The target is a DUF1232 domain-containing protein from the FCB group of bacteria, and the sequence used here may be just one domain of it. Its binding site spans several helices and connecting loops, mixing hydrophobic side chains with scattered charges.

Target sequence: MRRSGSTMRRRLVRIFDRGRETIDQEGIRSALHRAGRTIGELERKGIPDVLRKIWEDVRDMYALLRDSLAGRYSVPFRTIAAIAVTLLYLANPLDLIPDFIPGVGYIDDVFIVTLCLRFIATDLQAYRRWRSKQEGAEGS

The starting design is an 85-residue minibinder with two helices: DDDDDDDDDAERRRRFFRLFAALIRNMRADFRELYREFVRAAARARARGGNPAVFDRLFRRFIAEYREEALENFDDLAEAVRERD

Predicted complex (target, then binder):
Amino acid sequence: MRRSGSTMRRRLVRIFDRGRETIDQEGIRSALHRAGRTIGELERKGIPDVLRKIWEDVRDMYALLRDSLAGRYSVPFRTIAAIAVTLLYLANPLDLIPDFIPGVGYIDDVFIVTLCLRFIATDLQAYRRWRSKQEGAEGS
Amino acid sequence: DDDDDDDDDAERRRRFFRLFAALIRNMRADFRELYREFVRAAARARARGGNPAVFDRLFRRFIAEYREEALENFDDLAEAVRERD
């Protein structure tokens, strides 16, 4: 069961668990790519019910990470890292056996995303205001 | 000036990332353990007749226990962040 993303997950966890390791920018970019694929797949196939109330926040976290890595918007690196770790864990739901309850492997992700949102709240709010201003300048 | 600020800031960021990753890892491990306990209890309840009310009570207990553990992890993070400031 290490074929689908386990290697990347272990690499990112090892990076964050070591006090002297430099945060690997290549790993963060890989996390963005995998998170984008997972978000797209869930939107196509149907977002699990347990994730629906936080889904706009997940999309905004992804958009913030993407805009930051592209150089379009600036946030502290701690915000980039927190979002990357959180989105990577969302992309790797728990394989629970037996699977009695559809979507049960996403329940812990709700709490993890909520923790991240509280930590990044100020940066996310500022990003949402910035993005809204961009849409106004473009659309009307 | 730059060297001192950069070293302190980088170390604080690494410590935060370590704490954040560890808390998330603990939350995932806690969920897995509590879910396995729920599965075992549900299997015993099925052997005793499979009463739906019992299954619902066991599931609610599992969620409540996980919520309690998650709140503890969240409090630990908040405390660790305040100590850094």
């Amino acid at each position: 069961m290490r074929r689908s993303g386990s290697t990347m997950r272990r690499r990112l966890v090892r990076i964050f668990d070591r006090g002297r390791e430099t945060i690997d920018q290549e790993g963060i970019r890989s996390a963005l790519h995998r998170a984008g694929r997972t978000i797209g797949e869930l939107e196509r196939k149907g977002i699990p019910d347990v994730l629906r109330k936080i889904w706009e926040d997940v999309r905004d976290m992804y958009a913030l990470l993407r805009d930051s890595l592209a150089g379009r918007y600036s946030v502290p690196f701690r915000t980039i890292a927190a979002i990357a770790v959180t989105l990577l864990y969302l992309a790797n739901p728990l394989d629970l056996i037996p699977d009695f309850i559809p979507g049960v492997g996403y329940i812990d992700d709700v709490f993890i995303v909520t923790l991240c949102l509280r930590f990044i709240a100020t940066d996310l709010q500022a990003y949402r205001r910035w993005r809204s201003k961009q849409e106004g300048a473009e659309g009307s | 000036d730059d060297d001192d600020d950069d070293d302190d800031d980088a170390e604080r960021r690494r410590r935060f990332f370590r704490l954040f990753a560890a808390l998330i890892r603990n939350m995932r491990a806690d969920f897995r353990e509590l879910y396995r306990e729920f599965v075992r209890a549900a299997a015993r309840a099925r052997a005793r007749g499979g009463n739906p009310a019992v299954f619902d009570r066991l599931f609610r207990r599992f969620i409540a226990e996980y919520r309690e553990e998650a709140l503890e992890n969240f409090d630990d993070l908040a405390e660790a962040v305040r100590e850094r400031d």

All structures and binding effects here come from computation, and none has been measured in the lab. Each round mutates the current lead, the best binder so far, and is compared with it.

Q: What does I24F/N26I do to the starting design? In the binder's first helix, I24 rests against target V85, Y89 and I112, while N26 has no consistent partner.

A: Predicted affinity rises, and this becomes the current lead. F24 keeps those partners and adds target T86, while I26 reaches target M8, R11, L12 and I15. Both plausibly bury more hydrophobic surface, though their contributions cannot be separated.

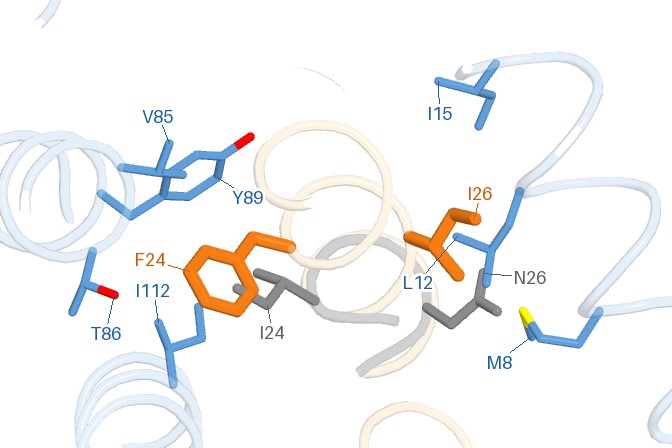
I24F/N26I beside target L12, I15, V85, T86 and Y89, with old side chains in gray, new ones in orange and target residues in blue. Only one of the repeated predictions is pictured each time, with dashes for its possible hydrogen bonds; the text counts only contacts that most of the models share.

Q: How about F20P/R46Y, also in the first helix? F20 lies against target A81, A82, V85 and F119, and R46 grazes target F100.

A: The pair is predicted to be severely damaging, and no reliable complex emerges. Proline is the likelier cause, since it removes a well-packed ring and disrupts helical hydrogen bonding.

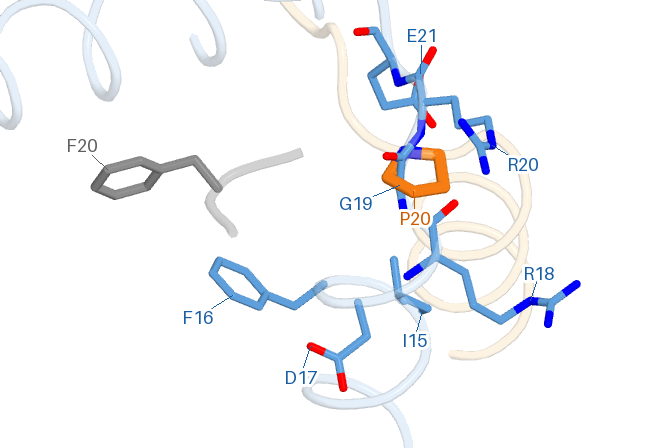
F20P overlaid on the lead's pose, with target residues I15 through E21.

Q: What happens with L23F/A70M? L23 only brushes target L12, and A70, in the second helix, brushes target L115.

A: It ranks about the same, so the lead stays. F23 now contacts target L12 and L115, and M70 contacts target F111 and L115. Binder M27 and Y35 lose contacts, however, which may cancel the gain.

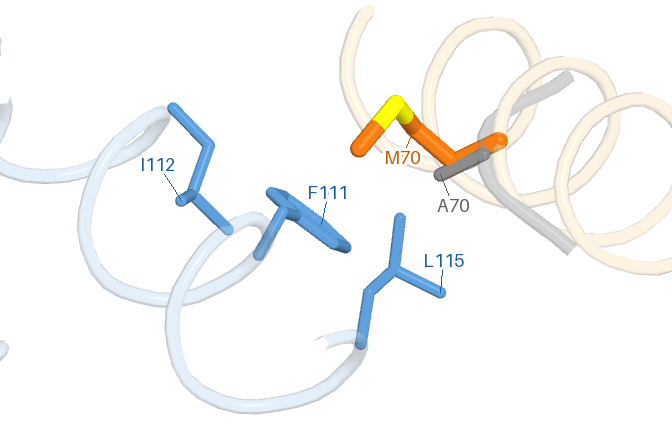
A70M with target F111, I112 and L115.

Q: And A70M/F74L/L77F, all in the second helix? Binder A70 skims target L115, F74 covers target L115, R118 and F119, and L77 has no regular contact.

A: Predicted affinity falls. M70 packs as it did last round, but L74 retains only target L115, and the new F77 hardly reaches target L12. Shrinking the ring at 74 is a plausible cause.

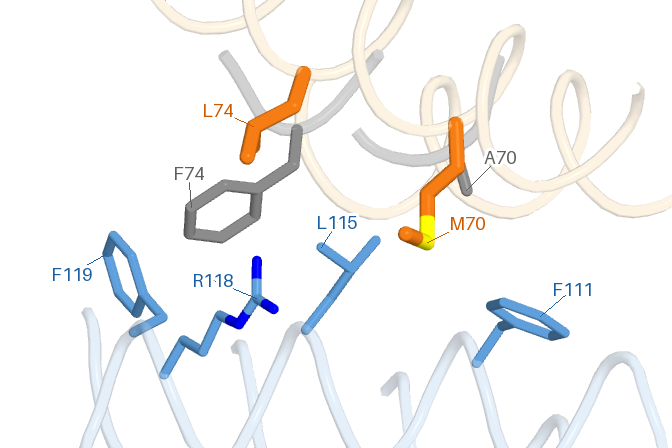
F74L and A70M with target F111, L115, R118 and F119.

Q: Where does F17I/R46L land? Binder F17 nestles among target I23, I28, F77, A81 and V85, while R46 sits at the fringe by target F100.

A: This variant ranks worse. I17 keeps only target I23 and F77, and L46 finds no lasting partner. Isoleucine is hydrophobic, but probably too short to fill the ring's space.

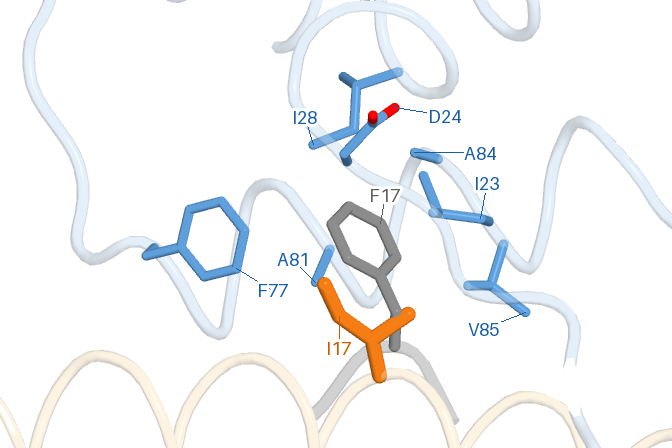
F17I with target I23, I28, F77, A81 and V85.

Q: What about L19I/R46Y? In the first helix, L19 leans on target F16, and R46 again has just its glancing contact with target F100.

A: The pair is expected to reduce affinity. I19 still meets target F16, Y46 makes no stable contact, and binder Y35 loses a backbone hydrogen bond to target F100. The contacts offer no clear explanation, though isoleucine does suit helices less well than leucine.

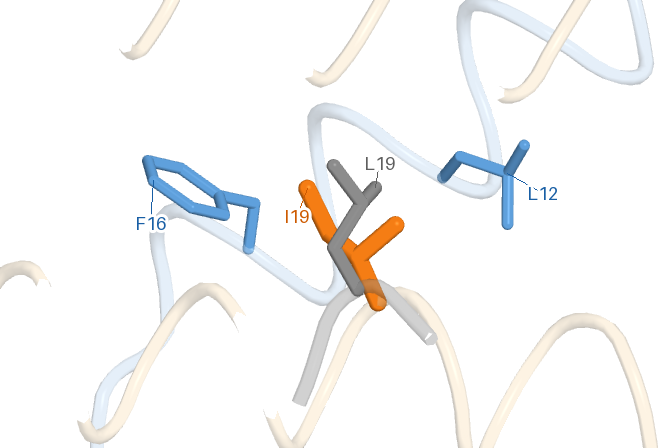
L19I with target L12 and F16.

Q: How does F20D/F24Y fare? Binder F20 sits on target A81, A82, V85 and F119, and F24, a turn away, on target V85, T86, Y89 and I112.

A: It ranks far worse, with no dependable binding arrangement. Putting a charged aspartate against this greasy surface is probably costly, and the tyrosine's own effect is unknown.

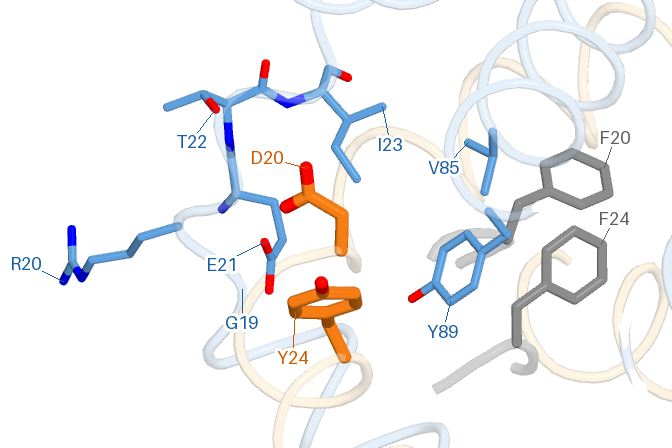
F20D/F24Y overlaid on the lead's pose, with target E21, I23, V85 and Y89.

Q: What comes of R15T/A78R/E83R? Binder R15 touches target F16, while A78 and E83, late in the second helix, have no consistent partners.

A: The trio is predicted to be advantageous and becomes the current lead. T15 still touches target F16, R83 stays unengaged, and the new R78 sits near the like charge of target R118. Binder R18 and M27 gain packing on target F16 and I112, but the mutated residues' own contacts do not explain the improvement.

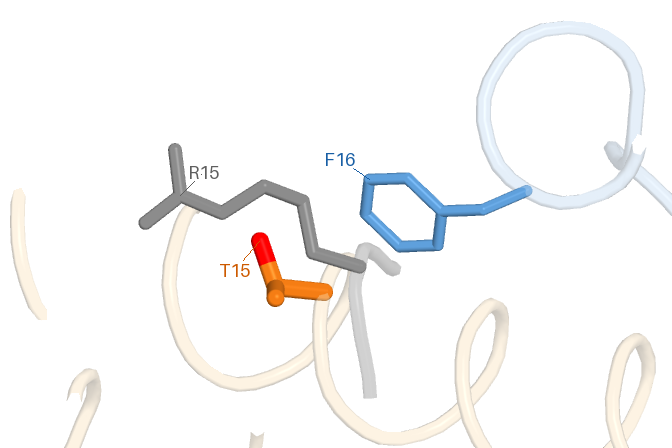
R15T with target F16.

Q: What is the effect of F17W/A22V/N73E? Binder F17 contacts target I23, I28, F77, A81 and V85, A22 touches target I15, and N73 touches target M8.

A: Predicted affinity falls steeply, and the binder cannot be placed with confidence. Tryptophan or valine may crowd a snug interface, but no single mutation can be blamed.

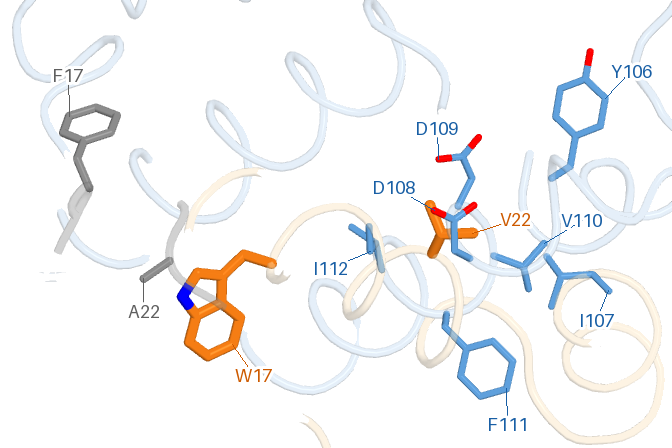
F17W and A22V overlaid on the lead's pose, with target residues Y106 through I112.

Q: What about R28K/F74W/D85E? Binder R28 forms salt bridges with target D108 and D109, hydrogen bonds to the backbone of target Y89 and N92, and lies against target Y89, P93 and L94. F74 covers target L115, R118 and F119, and the terminal D85 pairs with target R78.

A: This set ranks much worse and yields no credible complex. Lysine keeps the charge but likely cannot reproduce arginine's spread of hydrogen bonds. The bulkier W74 may also contribute.

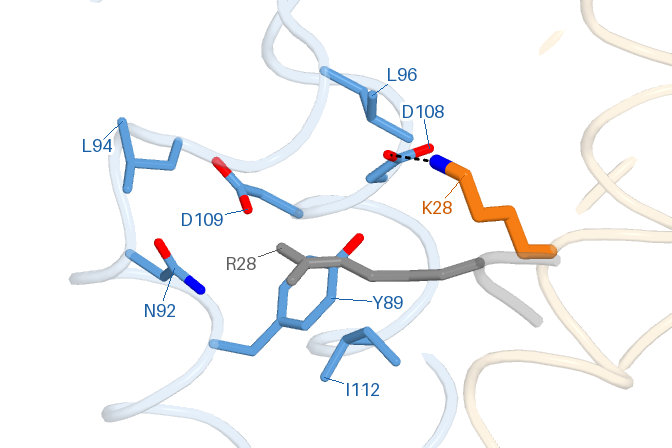
R28K with target Y89, N92, D108 and D109.

Q: How does A53G/R67E/D85E compare? Binder A53 makes no steady contact, R67 lies along target F111, and D85 has its salt bridge to target R78.

A: It is expected to reduce affinity sharply. The binder shifts position, none of the new residues holds a contact, and F74 loses target R118. Glycine may loosen the second helix, and glutamate at 67 may be a poor partner for an aromatic ring.

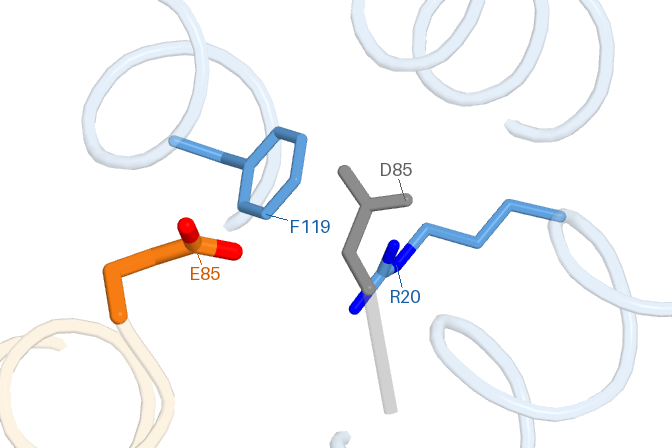
D85E, with the earlier binder overlaid on the variant's pose, near target R20 and F119.

Q: What does I63V/R78L do in the second helix? I63 contacts target I107, and binder R78 sits close to the positive charge of target R118.

A: It ranks worse. V63 trades target I107 for F111, while L78 removes the like-charge pairing and touches target F119. The second change looks helpful on paper, so the lost I107 contact may be responsible, or arginine may serve a role the contacts miss.

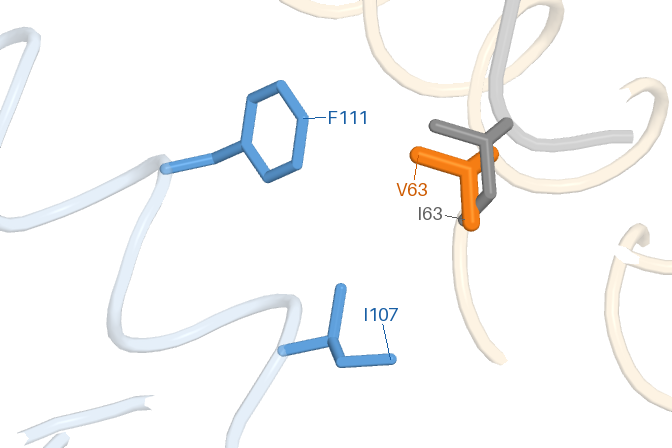
I63V with target I107 and F111.

Q: And F20Y/F24H? These two binder rings share target V85, with F20 also on target A81, A82 and F119, and F24 on target T86, Y89 and I112.

A: The change is predicted to be highly damaging, leaving no trustworthy pose. Both replacements are aromatic but more polar, and burying their polar atoms without partners is a likely penalty.

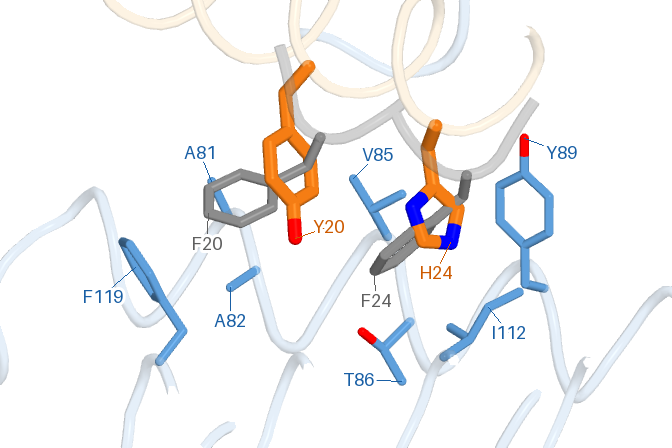
F20Y/F24H overlaid on the lead's pose, with target A82, V85, Y89, I112 and F119.

Q: What happens with R13Q/F17Y? Binder R13 rests on target F77, and F17 on target I23, I28, F77, A81 and V85.

A: The pair is expected to enhance affinity and takes over as the current lead. Q13 keeps target F77, Y17 now contacts target E21, I23, V85 and L88, and binder R18 gains a hydrogen bond to the backbone of target F16. This spot borders a polar loop and may accommodate a hydroxyl, though Q13 could share the credit.

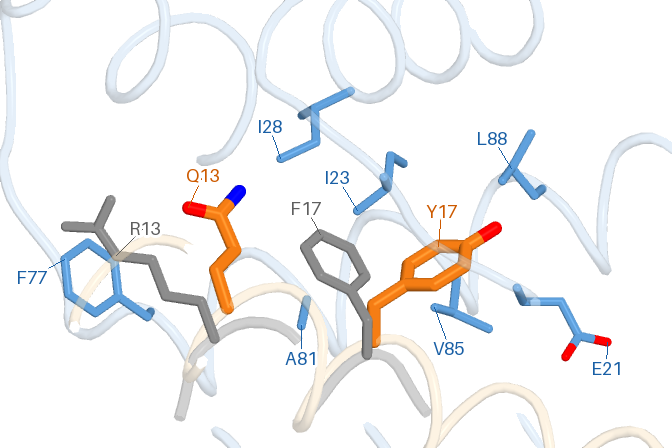
F17Y and R13Q with target E21, I23, F77, V85 and L88.

Q: How about R25K/A80E? Binder R25 touches target I15 and forms a salt bridge with target E21, while A80 has no regular partner.

A: Predicted affinity rises, making this the current lead. K25 keeps the salt bridge but loses target I15, and E80 reaches target V13. Binder Y35 and E69 each lose a polar interaction, so the contacts explain little. Added negative charge might suit the target's arginine-rich N-terminal region.

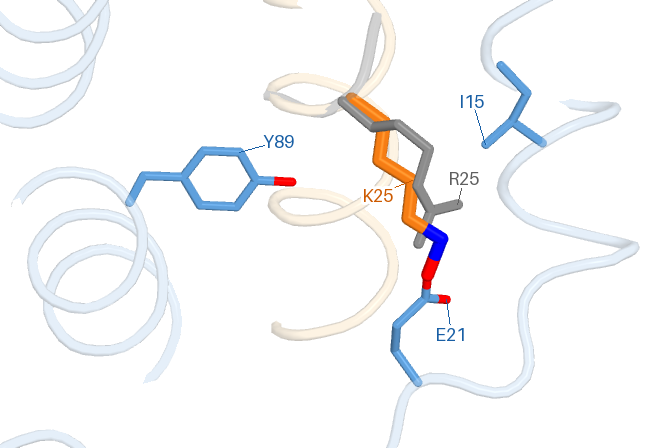
R25K with target I15, E21 and Y89.

Q: What does F20W/R67F bring? In this lead, F20 contacts target A82, V85 and F119, and R67 contacts target F111.

A: Both together are predicted to be tolerated, with no clear gain, and the lead stands. W20 keeps those partners and adds target C116, while F67 stays on target F111. Position 20 apparently has room for a larger, mostly nonpolar ring.

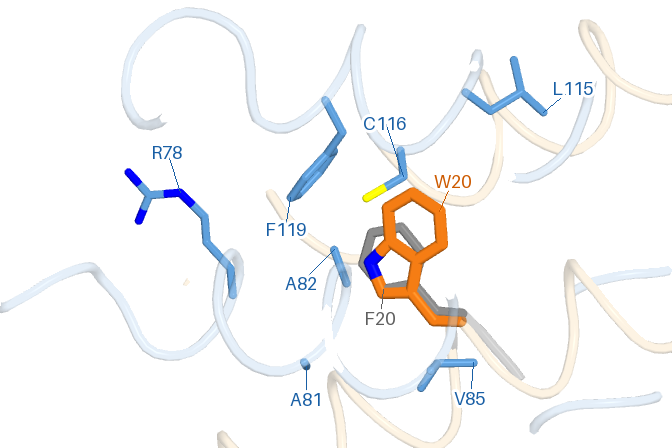
F20W with target A82, V85, C116 and F119.

Q: Where does R14Q/E79L/D85E leave things? Binder R14 skims target T22 and I23, E79 has no stable contact, and D85 pairs with target R78.

A: Predicted affinity is essentially unchanged, so the lead is kept. Q14 touches target T22 and hydrogen bonds to the backbone of target I23, L79 stays unengaged, and E85 preserves the salt bridge. This suggests D85E was not the main problem in its earlier combinations.

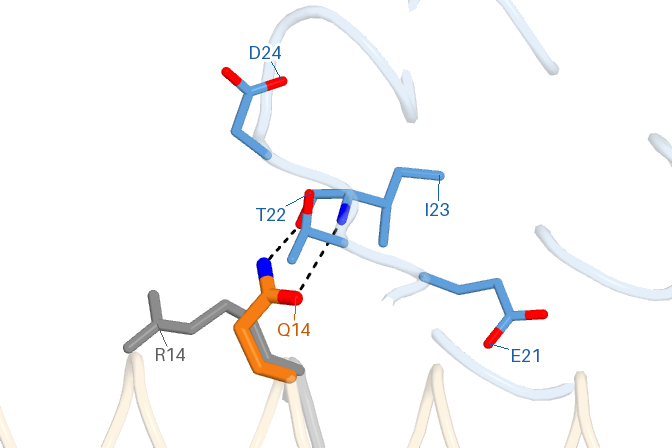
R14Q with target E21, T22, I23 and D24.

Q: What about R28L/R84W/D85Q? Binder R28 engages target D108, D109 and the backbone of Y89 and N92. R84 touches target F16, and D85 pairs with target R78.

A: The variant ranks far worse, without a convincing bound structure. Leucine can make none of R28's side-chain polar interactions, which probably matters most, although Q85 also gives up the charge needed for a salt bridge.

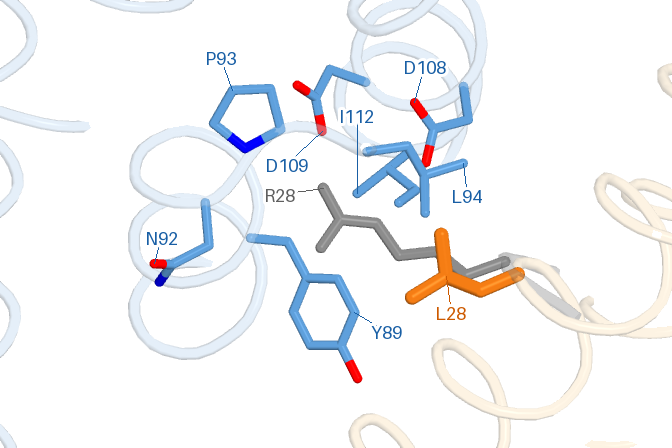
R28L overlaid on the lead's pose, with target Y89, N92, D108 and D109.

Q: How does Y35M/E80K fare? Binder Y35 lies against target L96 and V104 and hydrogen bonds to the backbone of target P98, while E80 touches target V13.

A: Predicted affinity falls drastically, and no reliable pose remains. Methionine lacks both the ring and the hydroxyl that engage the target loop, and lysine may be repelled by the target's arginines. Either could be responsible.

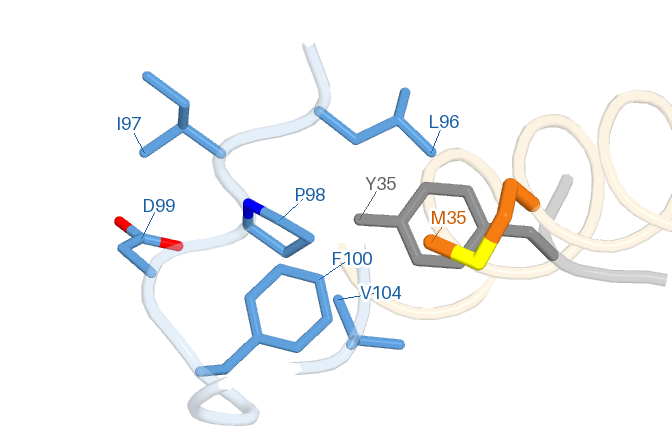
Y35M overlaid on the lead's pose, with target L96, P98, F100 and V104.

The overall best design carries I24F/N26I, R15T/A78R/E83R, R13Q/F17Y and R25K/A80E. It ranks far better than the start, with a confidently predicted interface.

Final sequence: DDDDDDDDDAERQRTFYRLFAALFKIMRADFRELYREFVRAAARARARGGNPAVFDRLFRRFIAEYREEALENFDDLREEVRRRD

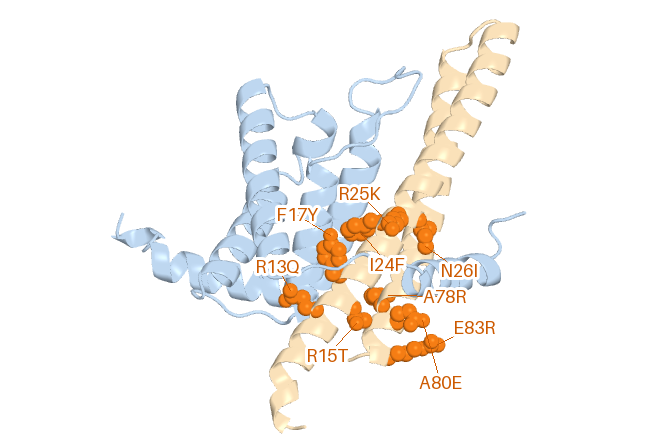
The final complex, with the target in pale blue, the binder in pale orange and side chains that differ from the start as orange spheres.

The predictions favor aromatic residues along the binder's first helix, clustered around target V85: tyrosine or phenylalanine at 17, phenylalanine or tryptophan at 20, and phenylalanine at 24. They also favor a hydrophobic residue at 26 facing target L12 and I15, arginine at 28 for target D108 and D109, and tyrosine at 35 against the loop around target P98. On the second helix, the preferred designs keep I63 on target I107 and F74 across target L115, R118 and F119. At the edges, binder K25 and an acid at 85 complement target E21 and R78.

Most mutations were tested in combination, so individual preferences remain inferences. With that caveat, the predictions argue against proline or charge at 20, making 20 and 24 more polar together, shrinking 17, 63 or 74, and replacing R28 or Y35. Extra contacts alone do not guarantee higher predicted affinity.